# Substitutions in a minibinder against a Corynebacterium DUF6973 protein

The target is a DUF6973 domain-containing protein from Corynebacterium.

Target sequence: MDPYRIYIQGLEMLSCIALVDVVSCGIANQAATTASMEAQNRFPGATSLHNGKGDVFRHCSWNALMTMRIGADAAERIATNHETVAQGPADETSMDLYNNAQGRFLGFAFASSGDEASALNQCALWASIGLLSPLS

Starting binder: DKSLDEEVERFLDQLVEAHKELKKAEGNPEKGHEVQKKQAKIFDKFYKFLKENNVSSKILPELVQEYTEKILELLNE

Structure prediction before any mutation:
């Protein structure tokens, strides 16, 4: 792995722990792994996974899972911290923040049932119809 | 409850309008950032409303469907 990416990942984890706590940050990492795997399965291909439908699905599903597992307030802080540390182009960051908020709404909507599968299926529908805002 | 119905309708209207604003902000990154921050605030305000009023989250999947239908209508224009 690129040394710069290792450094950035370390900064993100330290910042996450300072903003929330180590347990919640660990749960968020597990949710990110699940979201990435589901994006690859449902929306395969480099174009889709990079600023396409797979990417917007991944942000939606990550935030939905975090919201259901550790609550919307912690999910917002962790997702916003990730976008802040990543230092991507401004329009990509804005799209990610928007898609993150949509995912948190879905996670909150399905929290009482605990039905994570329905939240992810809704993220996939929203990605497919263009409700989530991908860059081409 | 009439108060809940009014707040739900206001939330949906705000999100739909923000979606329109975001589409109009294409090519203007500063305006796009402003709209996306507004959208995040709309979600946060509605979340706090539901929590403070002990609203059952069982109505929220139906709300998700209504929002989805409104956006689909915009996409068909």
């Amino acid at each position: 792995m690129d040394p710069y990416r290792i450094y950035i990942q370390g900064l993100e984890m330290l910042s996450c722990i300072a903003l929330v706590d180590v347990v919640s940050c660990g749960i968020a990492n597990q949710a990110a792994t699940t979201a990435s795997m589901e994006a690859q399965n449902r929306f395969p291909g480099a174009t889709s996974l990079h600023n396409g439908k797979g990417d917007v699905f991944r942000h939606c599903s990550w935030n939905a899972l975090m919201t259901m597992r550790i609550g919307a307030d912690a999910a917002e802080r962790i997702a916003t911290n990730h976008e802040t540390v990543a230092q991507g182009p401004a329009d990509e960051t804005s799209m990610d923040l928007y898609n993150n908020a949509q995912g948190r709404f879905l996670g909150f909507a399905f929290a009482s049932s605990g039905d994570e599968a329905s939240a992810l299926n809704q993220c996939a529908l929203w990605a497919s119809i263009g409700l989530l805002s991908p860059l081409s | 409850d009439k108060s809940l119905d009014e707040e739900v309708e206001r939330f949906l209207d705000q999100l739909v309008e923000a979606h329109k604003e975001l589409k109009k902000a294409e090519g203007n990154p500063e305006k796009g950032h402003e709209v996306q921050k507004k959208q995040a605030k709309i979600f946060d305000k509605f979340y706090k409303f539901l929590k403070e009023n002990n609203v059952s989250s069982k109505i929220l999947p139906e709300l998700v469907q209504e929002y989805t239908e409104k956006i689909l209508e915009l996409l068909n224009e």

All structures and binding outcomes here come from calculation, and none has been measured.

## L22→S, F43→R and F46→R

This mutant is predicted to bind far worse than the parent sequence, meaning the best design so far, and cannot be placed reliably on the target. In the parent, binder L22 only grazes the target, but F43 lies against target A101, Q102 and F105, and F46 also meets F105. Two charges probably suit this largely nonpolar patch poorly, though no substitution is tested separately.

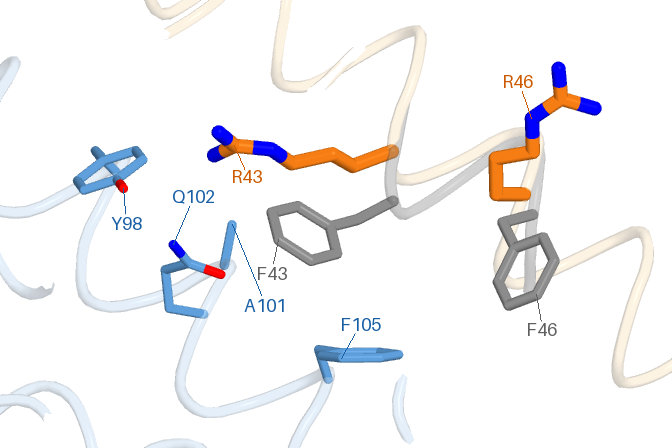
F43→R and F46→R overlaid on the parent's pose near target Y98, A101, Q102 and F105, with old side chains gray, new ones orange and target residues blue. Here and below, any dashes link polar atoms that lie close in one sampled model; only those that persist from model to model count as bonds in the text.

## F43→Y

Computed binding goes down, again without a dependable pose. Tyrosine adds only a hydroxyl to the ring facing target A101, Q102 and F105, so the extra length may be hard to accommodate.

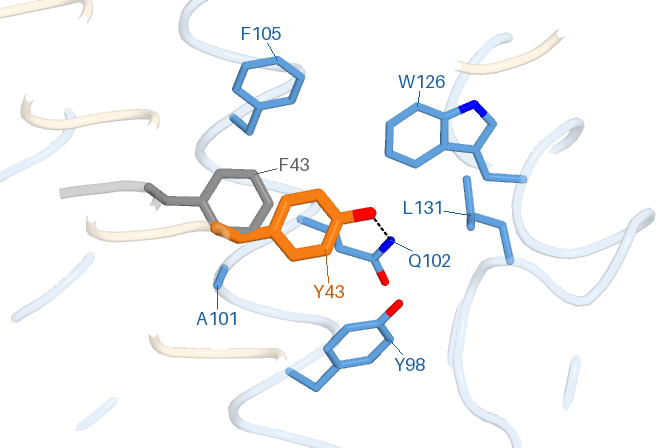
F43→Y near target Y98, Q102, F105 and W126.

## L75→I

The prediction is essentially unchanged. Leucine brushes target I129, and isoleucine brushes both I129 and L131. Such light contact seems to accept either isomer.

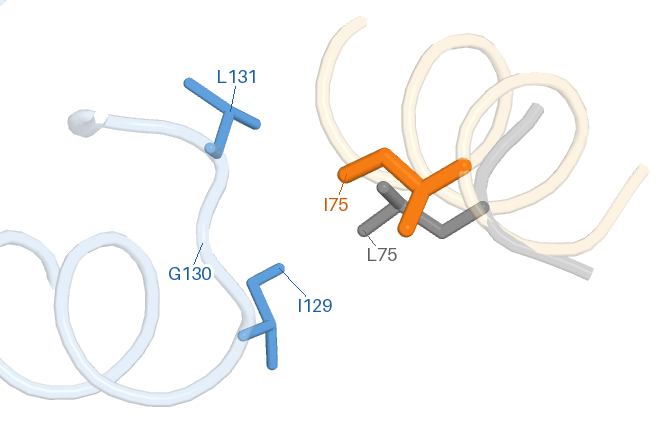
L75→I beside target I129, G130 and L131.

## E26→R, G32→Q and Y47→M

The calculation favors this mutant, which becomes the parent sequence. Binder Y47 contacts target A72 and F108, whereas methionine reaches R104, F105 and F108, perhaps because a flexible chain follows the aromatic surface more closely. Binder Q32 skims target S136, position 26 has no persistent partner before or after, and binder L63 loses target F105. The gain belongs to the three substitutions as a group.

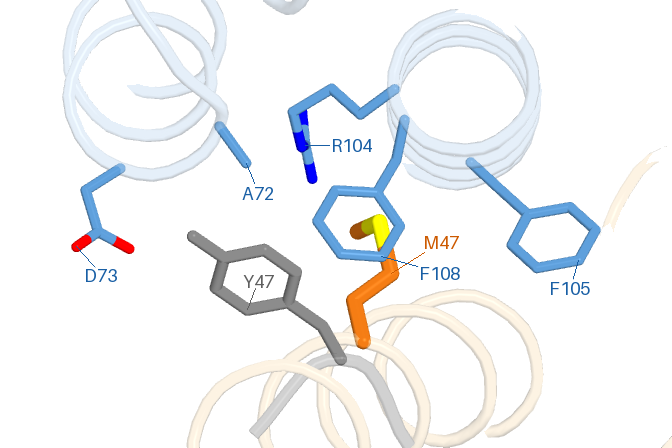
Y47→M among target A72, R104, F105 and F108.

## P61→L

This mutant is predicted to bind far better and is carried forward. Proline touches target F110, while leucine covers both A109 and F110, although binder F11 loses target F105. Leucine offers more nonpolar surface and restores the backbone NH that proline lacks, so it plausibly helps both the interface and the binder's third helix.

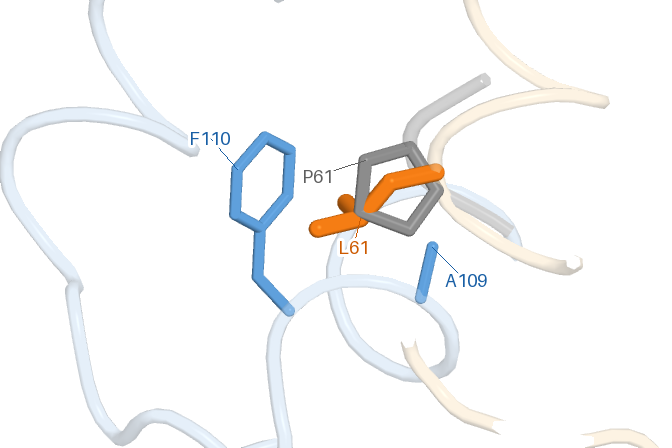
P61→L against target A109 and F110.

## M47→Y, L50→F and L60→K

Computed binding stays about level, and the parent sequence is retained. Binder Y47 returns to target A72 and F108 and hydrogen-bonds to the backbone of F105. Binder F50 keeps target F108, and K60 keeps F108 and A109, presumably through its hydrocarbon stem. Elsewhere, binder H19 and P29 gain contacts while H33 and Q36 lose hydrogen bonds to target S94, changes that may cancel.

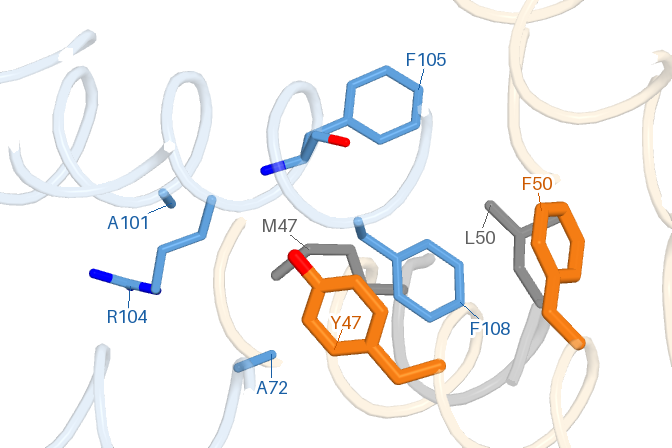
M47→Y and L50→F near target A72, R104, F105 and F108.

## K23→A

The calculation has no clear preference. Lysine's glancing contact with target L135 disappears, suggesting that it contributes little.

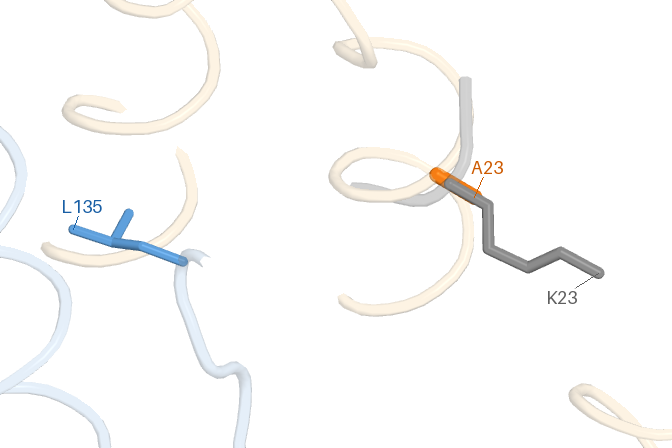
K23→A near target L135.

## F43→Q, K51→S and L61→F

Predicted binding is much the same, so the parent sequence stands. Binder Q43 preserves the contacts with target Q102 and F105, reaches A101 and adds a hydrogen bond to Q102. Binder S51 still meets target F108, while F61 keeps F110 but loses A109. In this combination, at least, position 43 tolerates a flexible, neutral polar side chain.

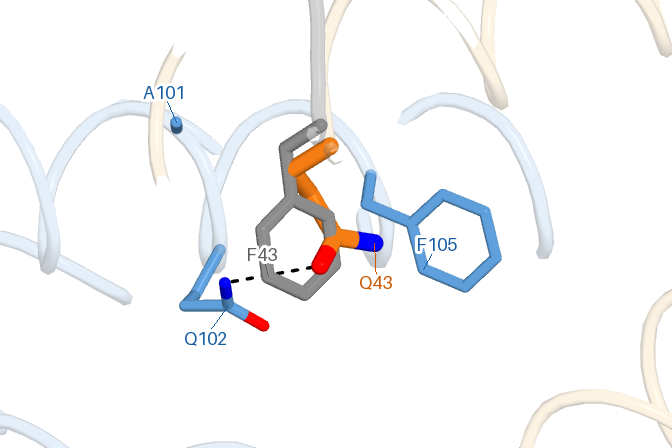
F43→Q beside target A101, Q102 and F105.

## T68→D

Computed binding falls sharply, and the complex has no trustworthy arrangement. Threonine hydrogen-bonds to target Q122 and W126 in the starting model, close to nonpolar L125 and I129. Aspartate lacks both its hydroxyl and its methyl group, and shielding a negative charge from water here is probably costly.

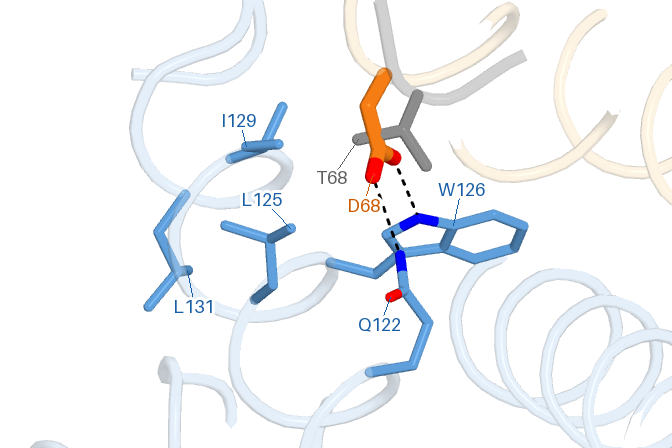
T68→D among target Q122, L125, W126 and I129.

## Q39→H

This mutant is predicted to bind better and becomes the parent sequence. Glutamine rests against target Y98, whereas histidine spans Y98 and Q102. A flat, polar ring may suit these aromatic and amide neighbors. Binder M47 also gains target A72 and binder L50 gains F105, while binder H33 loses a hydrogen bond to target S94.

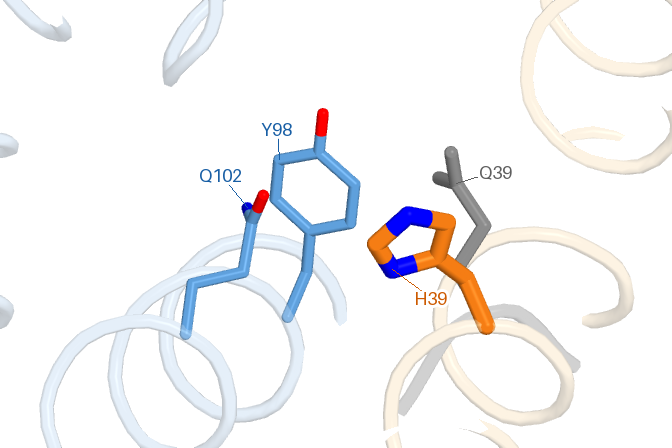
Q39→H beside target Y98 and Q102.

## F43→Y, K51→R and L61→M

The calculation strongly disfavors this mutant. Binder Y43 keeps the old contacts and hydrogen-bonds to target Q102, R51 stays on target F108, and M61 holds F110 but loses A109. Farther away, binder R26 and Q32 let go of target L135. These shifts do not readily explain so large a drop. Tyrosine is a suspect, having been disfavored alone, but its share is unknown.

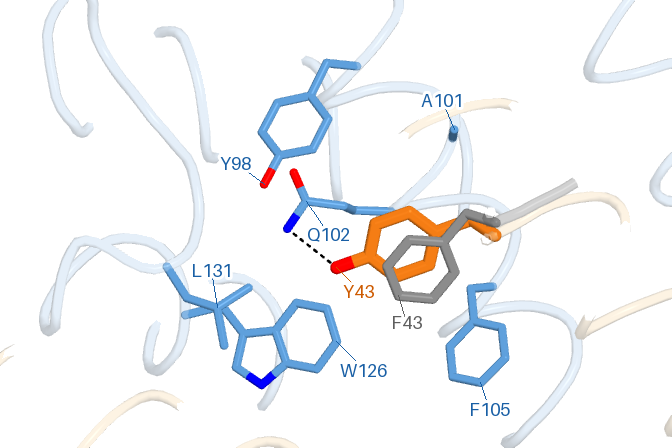
F43→Y, from the triple mutant, near target Y98, A101, Q102 and F105.

## A40→L

This mutant is predicted to bind far worse. Alanine sits lightly against target L97, Y98 and A101, while leucine engages only L97. Binder K51 gains a salt bridge to target D73, but binder L22 and R26 lose target L135, and binder H33 loses its hydrogen bond to the target D91 backbone. Leucine probably overfills a tight space and shifts the helix.

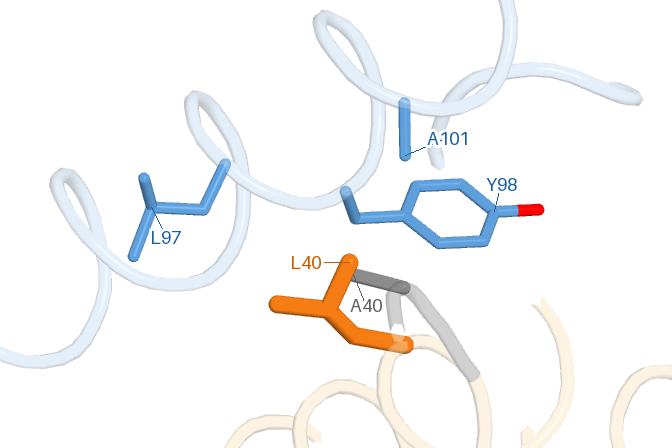
A40→L facing target L97, Y98 and A101.

## H33→R

Computed binding hardly moves, and the substitution is not adopted. Both side chains lie against target A90, D91 and S94. Arginine trades a hydrogen bond to the D91 backbone for a salt bridge with D91 and a backbone hydrogen bond involving S94. Water competes for charged groups, which may explain why the ion pair brings no clear gain.

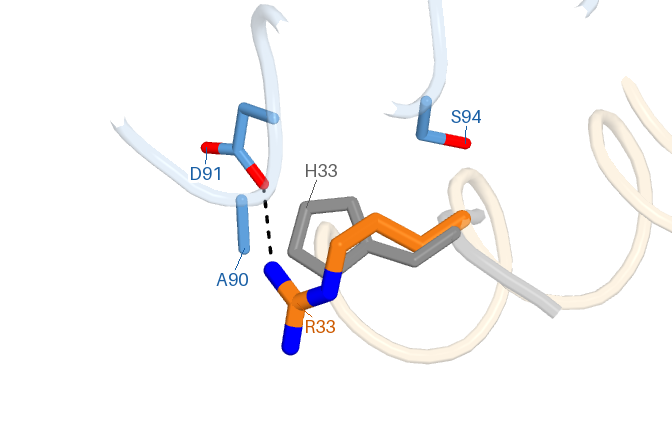
H33→R beside target A90, D91 and S94.

## H19→F, H33→R and M47→I

Computed binding goes up, and all three substitutions enter the parent sequence. Binder F19 keeps target P134 but gives up histidine's contact and hydrogen bond with Y98. Binder R33 pairs with target D91, and I47 keeps R104, F105 and F108 while losing A72. Binder R26 gains a hydrogen bond to the target P134 backbone and settles against L135, though binder Y67 loses its bond to target Q102. Since H33→R is neutral alone, the gain probably involves one or both nonpolar replacements.

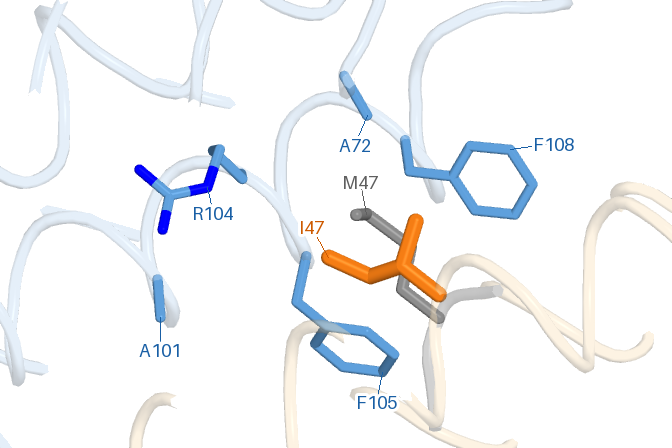
M47→I among target A72, R104, F105 and F108.

## L22→M

The mutant and its parent are predicted to bind about equally. Leucine touches target Y98, P134 and L135, but methionine keeps only Y98, and binder R26 releases the same loop. A new hydrogen bond from binder Q36 to the target M95 backbone may compensate. The parent keeps its leucine.

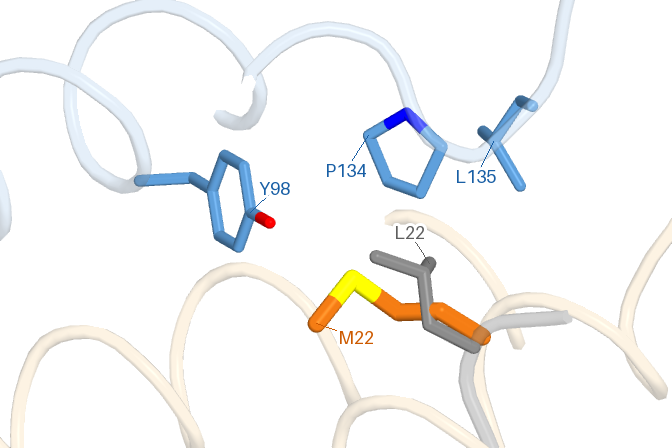
L22→M near target Y98, P134 and L135.

## K51→I

Computed binding holds steady, leaving the parent sequence in place. Isoleucine meets target F108 as lysine does, suggesting that this contact does not depend on charge.

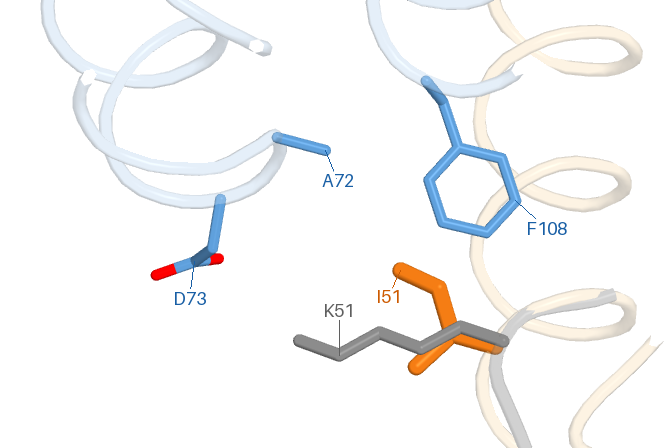
K51→I near target A72, D73 and F108.

## K37→E, I47→V and L60→F

This mutant is disfavored by the calculation. Binder E37 has only a faint remnant of lysine's contact with target S94, the shorter V47 loses target R104, and F60 keeps F108 and A109. Binder R26 also loses its hydrogen bonds to the target backbone, and binder H39 exchanges contact with target Q102 for a hydrogen bond to Y98. Thinner packing or a negative charge near target D91 could contribute, but the effects cannot be separated.

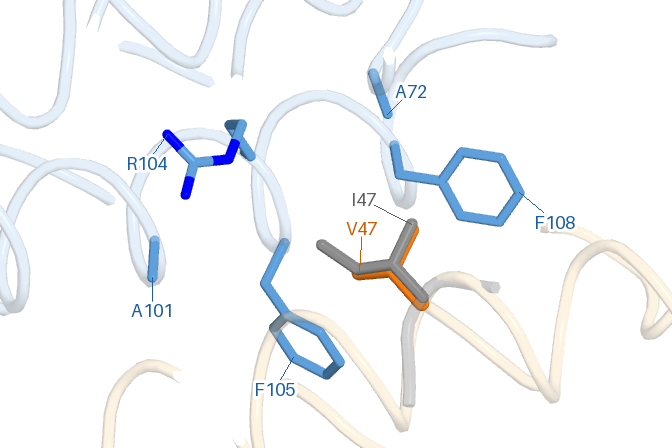
I47→V near target R104, F105 and F108.

## What the target wants from a binder

The best design overall carries H19→F, E26→R, G32→Q, H33→R, Q39→H, Y47→I and P61→L. It is predicted to bind far better than the starting binder, with a confidently modelled interface.

Final binder: DKSLDEEVERFLDQLVEAFKELKKARGNPEKQREVQKKHAKIFDKFIKFLKENNVSSKILLELVQEYTEKILELLNE

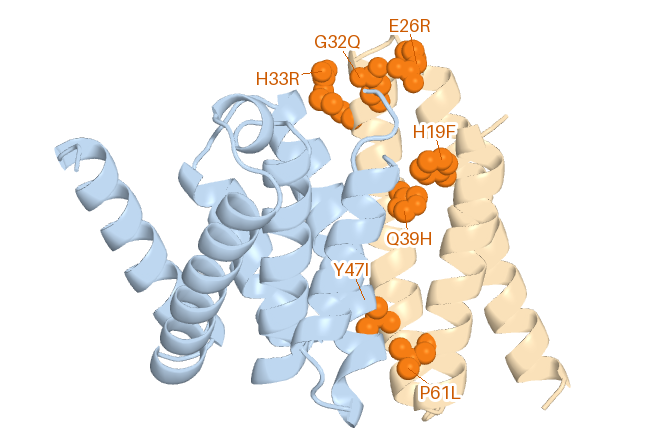
The final complex, with the target pale blue, the binder pale orange and side chains that differ from the start as orange spheres.

The predictions favor a broad nonpolar face over target F105, F108, A109 and F110, supplied by binder F43, F46, I47, L50, L60, L61 and V64. Leucine in place of proline at 61 is the largest isolated gain, and isoleucine or methionine features at 47 in the favored mutants. Binder Y67, I71, L72 and L75 extend this face across target W126, I129 and L131.

Among polar contacts, the calculation prefers histidine at binder position 39, beside target Y98 and Q102, and threonine at 68, hydrogen-bonded to target W126. Binder Q36 hydrogen-bonds to target S94, and binder F19, L22, R26 and Q32 meet the target's P134–L135 loop, although their individual worth is uncertain. Positions 23, 33, 51 and 75 tolerate the single substitutions tried.

The predictions argue against bulk in place of binder A40, aspartate at 68, tyrosine at 43 and, less specifically, arginines at both 43 and 46. An added hydrogen bond or salt bridge does not by itself ensure better computed binding.